# Side-chain changes in an antibody Fv against a Chromobacterium DNA-binding protein

The site on this Chromobacterium DNA-binding protein poses a problem of mixed chemistry. Its helices and loops place nonpolar side chains beside charged ones, so a binder must cover hydrocarbon surface without leaving buried polar groups unpaired. Interface scores from predicted structures underlie every comparison here, so structures and outcomes alike are computed, not measured.

Target sequence: MTYPTKCQYTVRPTLSTDEFAKAVGLRSPSIRKSYSRKGHALGIQPIKLPNGKLRWPLDKIEQLLTGAQQ

Starting Fv: VH: QVQLVESGGGLIQPGGSLRLSCAASGFPVRNFAMSWVRQAPGKGLEWVSVISTDGSIYYADSVKGRFTISRDNSKNTLYLQMNSLRAEDTAVYYCARSLPGRPALRYWGQGTLVTVSS VL: QSALTQPPSASGSPGQSVTISCTGTSSDIGGSNSVSWYQQHPGKAPKLMIYEVSYRPSGVPDRFSGSKSGNTASLTVSGLQAEDEADYYCSSSVGGTYVLVFGGGTKLTVL

Co-folded model of the target and the binder:
Amino acid sequence: MTYPTKCQYTVRPTLSTDEFAKAVGLRSPSIRKSYSRKGHALGIQPIKLPNGKLRWPLDKIEQLLTGAQQ
Amino acid sequence: QVQLVESGGGLIQPGGSLRLSCAASGFPVRNFAMSWVRQAPGKGLEWVSVISTDGSIYYADSVKGRFTISRDNSKNTLYLQMNSLRAEDTAVYYCARSLPGRPALRYWGQGTLVTVSS
Amino acid sequence: QSALTQPPSASGSPGQSVTISCTGTSSDIGGSNSVSWYQQHPGKAPKLMIYEVSYRPSGVPDRFSGSKSGNTASLTVSGLQAEDEADYYCSSSVGGTYVLVFGGGTKLTVL
């Protein structure tokens, strides 16, 4: 049996807020506070799921971490 | 773009020491978890060590106490200091960079051969 | 420990599909979404083909797909081509960390 088919063409790898915070060296509350204030953190806009949880696009996080210096 | 180049391999007697280097380009090593993975001739892949972005370090039981992973962020280089080498340490040693927030090893160097022989 | 078990070999003819299994435990495969697959041609470094069970990094053809059921992860290579002949390794993380365990490898032969 395969995975349920949901948005296969639009599904992108994402991190949880805890995973994102750990990847960028911040605490989860700081990420949540930035999202609450600005709708993003470190210039990255998360996807908000119907259950209210935030998912942070892995490709955007990688671009951030790769291009942190010139 | 992303490139990892290992060096420092060679032939060494048991009990000897070698330091492997992995020069990285296209990304800052401090921003990613960096791993060493080895492969004995004709055998499979064996994870050796990782240094994560927060500086946490882990080793395979087979090398713990003998190998030390480190990085020099100013040289953008990862190191593996290997002491008390044994014949079973003979392998090609690969440097690898993970994806952010995931353990999968996205980029690999071409490896450097370490031969430990009497 | 959490050794991952793969068949030592697999084969298929050009154009066919082959599935390679990777069996572990509930702690490494069953309870983990960190399953990855690596392709290695002779004399070359491994290449990441699949991560997080089923995602392909950019540059990997869509004929490579991954799945998981229970404690067994699977890599399926469809539309087999000669260049798919290589060794394939599965991997998973230990305890959701950057610590990895690898399977023993599967030599895929294209007939």

Binder residues carry H: or L: for the heavy or light chain, and target residues have no prefix. Numbering is sequential along each chain. Each step is compared with the parent, the best design up to that point.

## 1. H:N31R

It would seem that H:N31R lowers predicted affinity. In CDR-H1, H:Asn31 rests against Leu65 and hydrogen-bonds to its backbone. The arginine variant has no reliable pose, but its longer side chain may be unable to reproduce that close polar contact.

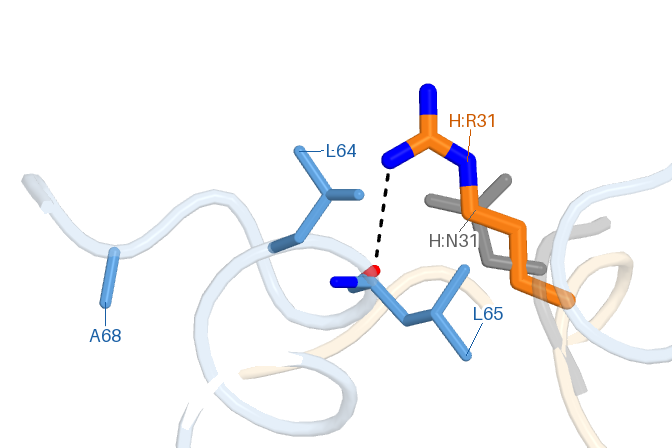
H:N31R near Leu64, Leu65 and Ala68, with the old side chain gray, the new one orange and target residues blue. Dashes in these pictures mark polar contacts in a single prediction; the description keeps to bonds found in a majority of the models.

## 2. H:N31F

Scoring H:N31F suggests poorer binding. Phenylalanine still lies against Leu65, but the hydrogen bond is gone, as are the contacts of H:Pro28 with Thr66 and H:Phe32 with Glu62. Nonpolar contact alone apparently cannot replace the small amide.

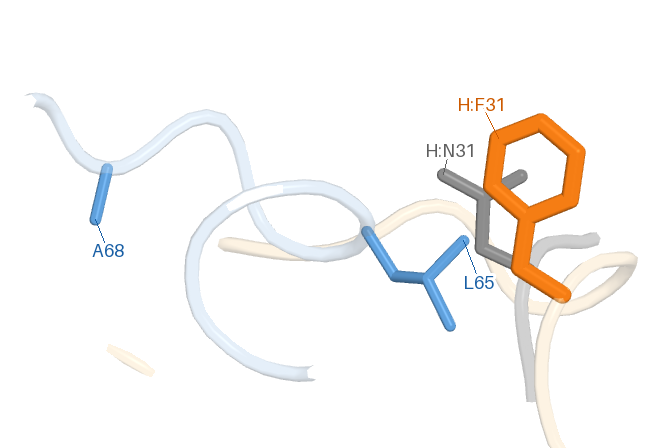
H:N31F beside Leu65 and Ala68.

## 3. H:N31Q/H:G101A/H:R102D/L:Y51W

If H:N31Q/H:G101A/H:R102D/L:Y51W is made, binding is predicted to be far poorer. The variant cannot be placed with confidence. In the parent, H:Arg102 of CDR-H3 forms a salt bridge with Glu19, which aspartate would be expected to repel. The set also alters contacts with Leu65 and Pro13, so no single mutation can be blamed.

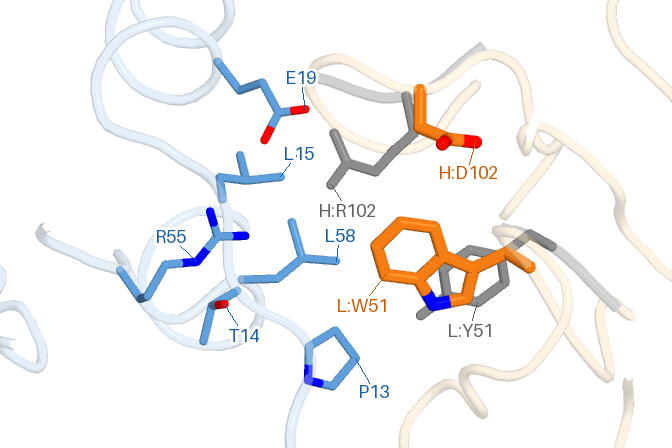
H:R102D and L:Y51W with Pro13, Thr14, Leu15, Glu19, Arg55 and Leu58.

## 4. H:P100K

With H:P100K in place, the binder falls far below the parent in predicted binding. H:Pro100 of CDR-H3 nestles against Leu58, Glu62 and Leu65. Lysine gives no dependable pose despite the nearby acid, perhaps because it lacks the compact ring that also restrains the loop.

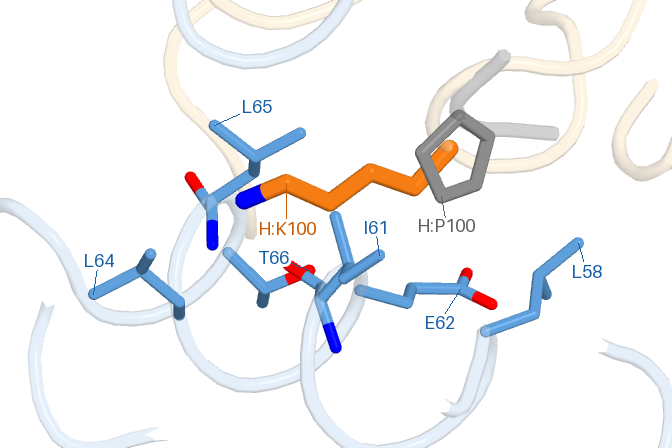
H:P100K, overlaid on the parent's pose, near Leu58, Ile61, Glu62 and Leu65.

## 5. H:G26K

The model indicates that H:G26K leaves the interface about as strong as before. Glycine and lysine both only graze Thr66, which suggests that this CDR-H1 position is peripheral. The parent keeps glycine.

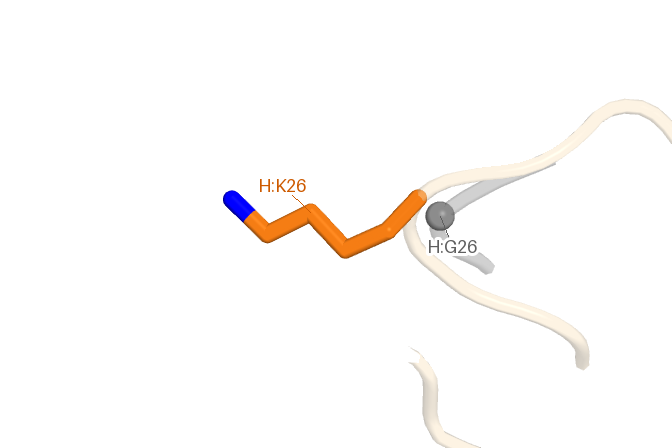
H:G26K, with no target residue close enough to be drawn.

## 6. H:F27W/H:F32I/H:P100V/L:Y55L

What H:F27W/H:F32I/H:P100V/L:Y55L does to predicted binding is weaken it greatly. In the parent, H:Phe27, H:Phe32 and H:Pro100 together cover Leu58, Glu62, Leu65 and Thr66, while L:Tyr55 meets Pro13. The replacements are all hydrophobic, yet no trustworthy pose results. Shape may matter, although the individual effects cannot be separated.

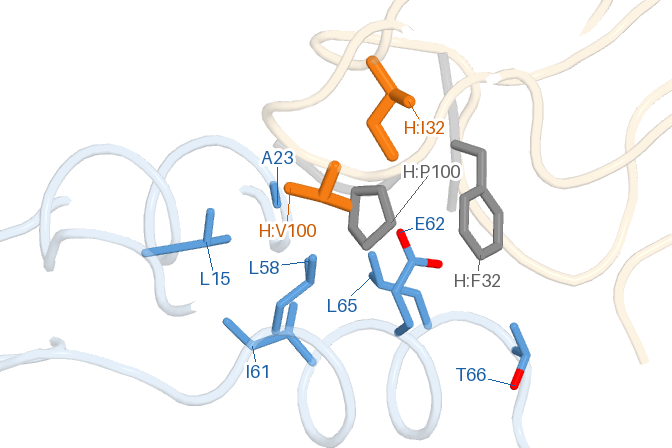
H:P100V and H:F32I near Leu58, Ile61, Glu62, Leu65 and Thr66.

## 7. H:P100M

It would seem that H:P100M leaves predicted affinity much lower. Methionine could in principle suit the Leu58 and Leu65 surface that proline covers, but its pose is uncertain. The charge of lysine is therefore unlikely to be the whole explanation for step 4.

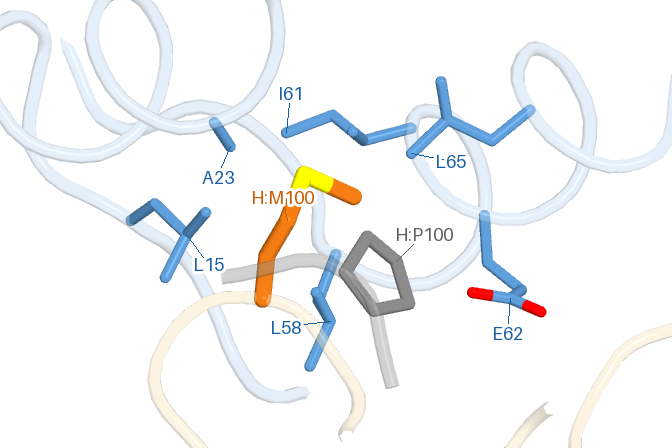
H:P100M near Leu58, Ile61, Glu62 and Leu65.

## 8. H:P100L

Scoring H:P100L suggests much poorer binding. Branched leucine, like flexible methionine, gives no well-defined complex. The position appears to depend on proline's small size or backbone constraint more than on hydrophobicity.

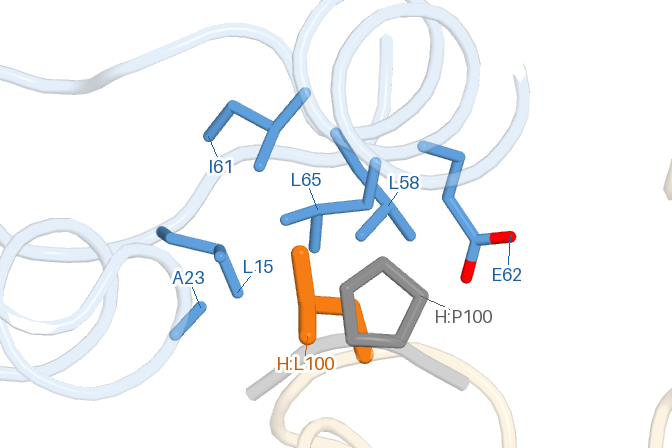
H:P100L among Leu15, Ala23, Leu58, Ile61, Glu62 and Leu65.

## 9. H:T53H

If H:T53H is made, binding is predicted to be better. In CDR-H2, threonine only brushes Lys22, whereas histidine hydrogen-bonds to the Lys22 backbone and lies against Ala23. The polar ring's extra reach plausibly outweighs the loss of the H:Phe32 contact with Glu62. This variant becomes the parent.

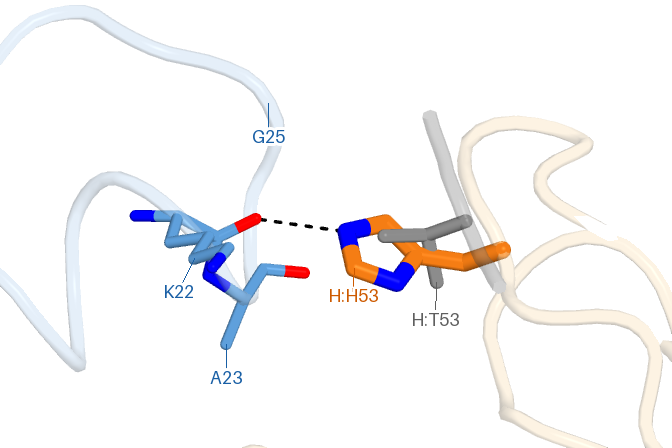
H:T53H beside Lys22, Ala23 and Gly25.

## 10. H:R102T

With H:R102T in place, the binder is predicted to underperform the parent. Arginine pairs with Glu19, hydrogen-bonds to the Thr14 backbone and touches Leu15, although it sits near the like charge of Arg55. Threonine merely rests against Glu19, and the pose shifts.

L:Tyr51 picks up a hydrogen bond to the Thr14 backbone, but L:Glu52 approaches the like-charged Glu19. H:Phe27, H:Asn31 and H:His53 also lose packing, which suggests that arginine helps orient the whole Fv.

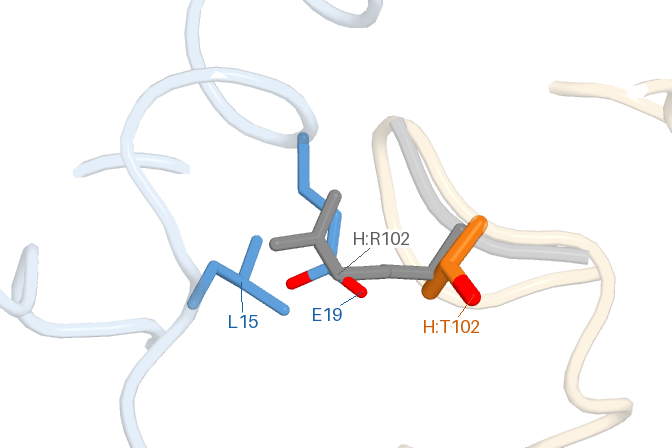
H:R102T near Leu15 and Glu19, with the parent overlaid on the new pose.

## 11. H:F27N/H:P28F/H:L99F/H:P100G

The model indicates that H:F27N/H:P28F/H:L99F/H:P100G greatly weakens the interface. In the parent, the first two positions meet Thr66 and the other two meet Leu58, with H:Pro100 also reaching Ile61, Glu62 and Leu65. No credible pose emerges. Losing H:Pro100 could suffice, given the earlier steps, but this set does not isolate it.

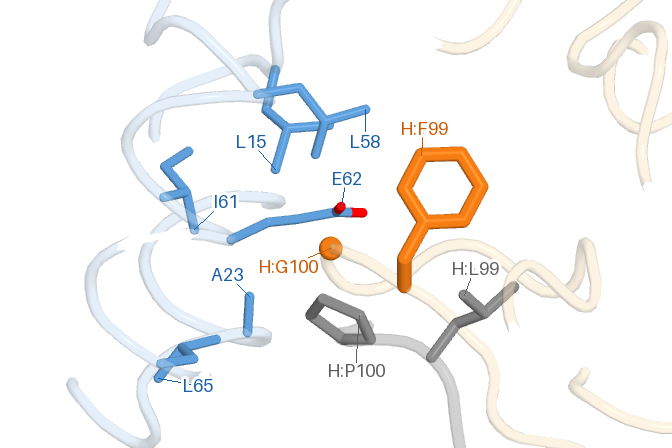
H:P100G and H:L99F near Leu58, Ile61, Glu62 and Leu65.

## 12. H:F32Y

What H:F32Y does to predicted binding is weaken it sharply. H:Phe32 of CDR-H1 lies against Leu65 and Thr66, and adding only a hydroxyl leaves the complex without a reliable pose. The ring may fit too snugly to admit a further polar group.

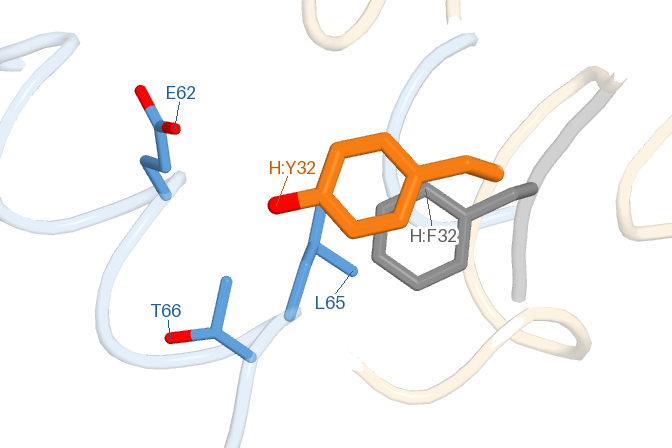
H:F32Y beside Glu62, Leu65 and Thr66.

## 13. L:Y55I

It would seem that L:Y55I lowers predicted affinity. The CDR-L2 tyrosine packs against Pro13, which isoleucine scarcely reaches, and H:Pro100 loses contact with Ile61. A broad aromatic face probably suits the proline ring better than a short branched chain does.

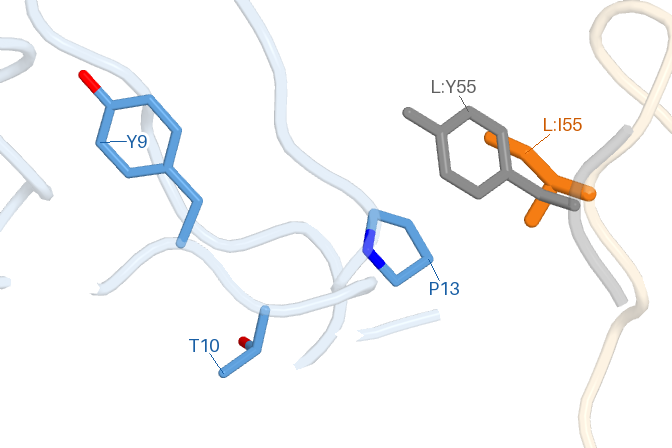
L:Y55I near Tyr9, Thr10 and Pro13.

## 14. H:R102M

Scoring H:R102M suggests far poorer binding. Methionine contacts Leu15 and Leu58 but forfeits the Glu19 salt bridge and the Thr14 hydrogen bond, and L:Glu52 again approaches Glu19. New contacts from L:Gly96 and L:Tyr98 to Lys22 do not compensate. As with threonine, losing arginine's polar interactions is the likely cost.

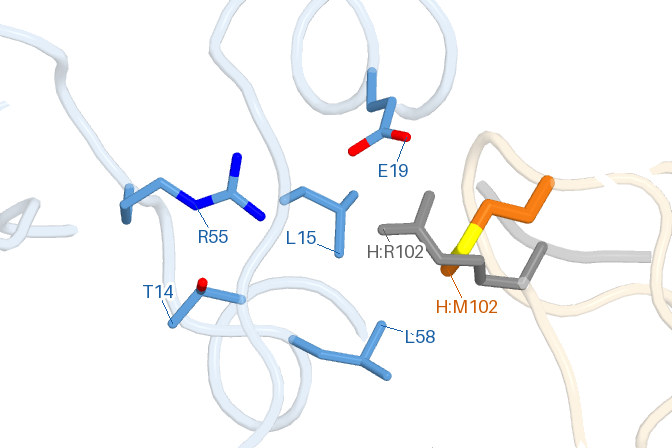
H:R102M with Thr14, Leu15, Glu19, Arg55 and Leu58.

## 15. H:G101M

If H:G101M is made, binding is predicted to be far better. This CDR-H3 glycine makes only glancing contact with Leu15 and Ala23. Methionine packs against both and against Glu19 and Lys22, apparently filling space that glycine leaves empty. H:Phe32 regains Glu62, while H:Pro100 gives up Ile61 and H:Arg102 gives up Leu15. The mutation is carried forward.

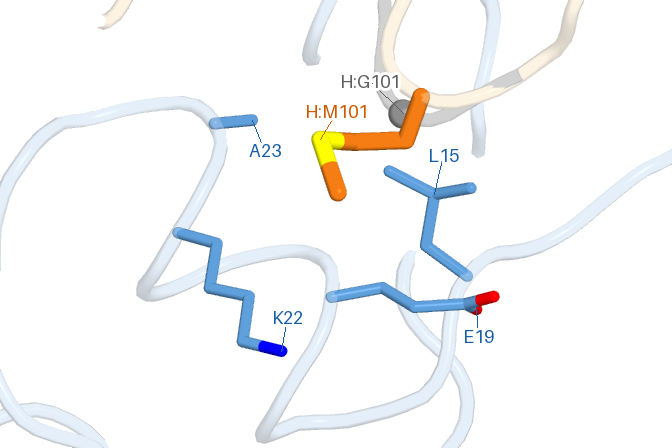
H:G101M among Leu15, Glu19, Lys22 and Ala23.

## 16. H:F32S

With H:F32S in place, the binder is predicted to fall far short of the parent. Phenylalanine spans Glu62, Leu65 and Thr66, whereas serine makes no lasting contact. The pose moves, H:Pro28 leaves Thr66, and H:Asn31 loses its hold on Leu65. New polar contacts from H:Arg106 and H:Tyr107 to Glu62 do not make up the loss. Taken with step 12, this points to a need for a nonpolar ring of phenylalanine's size.

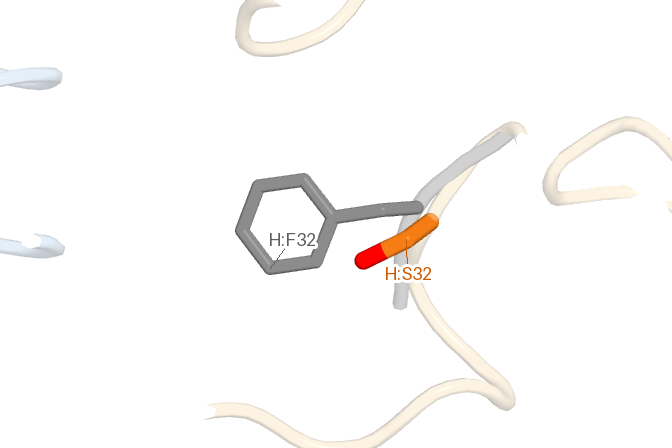
H:F32S, with the parent overlaid on the new pose and no target residue close enough to be drawn.

## 17. H:V29I/L:Y51F/L:S93G/L:G95N

The model indicates that H:V29I/L:Y51F/L:S93G/L:G95N strengthens the interface. Framework residue L:Phe51 keeps tyrosine's contact with Pro13 and adds Leu58, a nonpolar setting that may suit a ring without a hydroxyl. L:Tyr55 also gains Arg12. In CDR-L3, L:Asn95 only skims Glu19, and neither H:29 nor L:93 holds a steady contact before or after. The gain cannot be assigned to one mutation, and the whole set is kept.

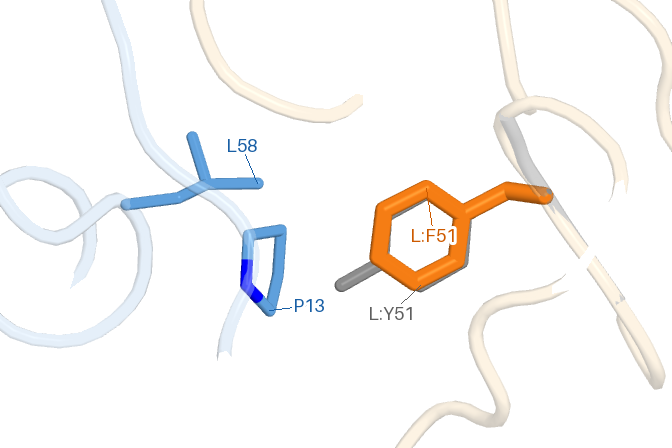
L:Y51F near Pro13 and Leu58, with the parent overlaid on the new pose.

## What the predictions favor

The best design combines H:V29I/H:T53H/H:G101M/L:Y51F/L:S93G/L:G95N. It is predicted to bind far better than the starting Fv, and its interface is modelled with confidence.

Final Fv: VH: QVQLVESGGGLIQPGGSLRLSCAASGFPIRNFAMSWVRQAPGKGLEWVSVISHDGSIYYADSVKGRFTISRDNSKNTLYLQMNSLRAEDTAVYYCARSLPMRPALRYWGQGTLVTVSS VL: QSALTQPPSASGSPGQSVTISCTGTSSDIGGSNSVSWYQQHPGKAPKLMIFEVSYRPSGVPDRFSGSKSGNTASLTVSGLQAEDEADYYCSSGVNGTYVLVFGGGTKLTVL

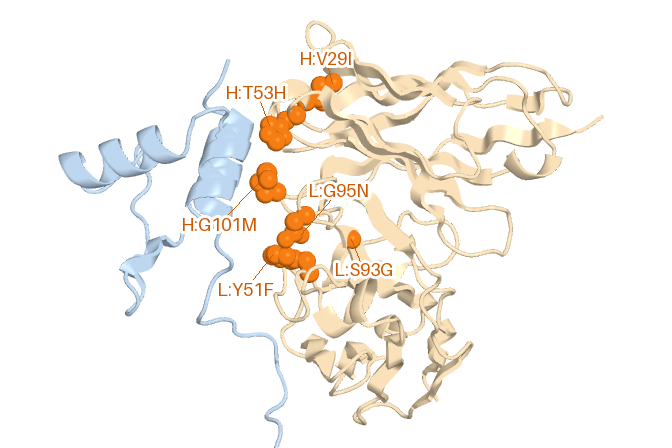
The final complex, with the target pale blue, the binder pale orange and side chains that differ from the start as orange spheres.

Along the helix from Leu58 to Thr66, the predictions favor closely fitted nonpolar rings, above all H:Pro100 and H:Phe32, with a small amide at H:31 to bond to the Leu65 backbone. H:Phe27, H:Pro28, H:Leu99 and the salt bridge from H:Arg97 to Glu62 complete this patch, although none is tested alone.

Between Thr14 and Ala23, they favor a long, flexible nonpolar side chain at H:101, histidine at H:53 to reach the Lys22 backbone, and arginine at H:102 to engage Glu19 and Thr14. Pro13 appears best served by aromatic rings at L:55 and, less certainly, L:51.

The changes to avoid are replacing H:Pro100, adding a hydroxyl to H:Phe32 or removing its ring, enlarging H:Asn31, shortening L:Tyr55, and trading H:Arg102 for a neutral residue. In these models, added hydrophobic bulk helps where there is room for it, but not where it displaces a fitted ring, a hydrogen bond or a salt bridge.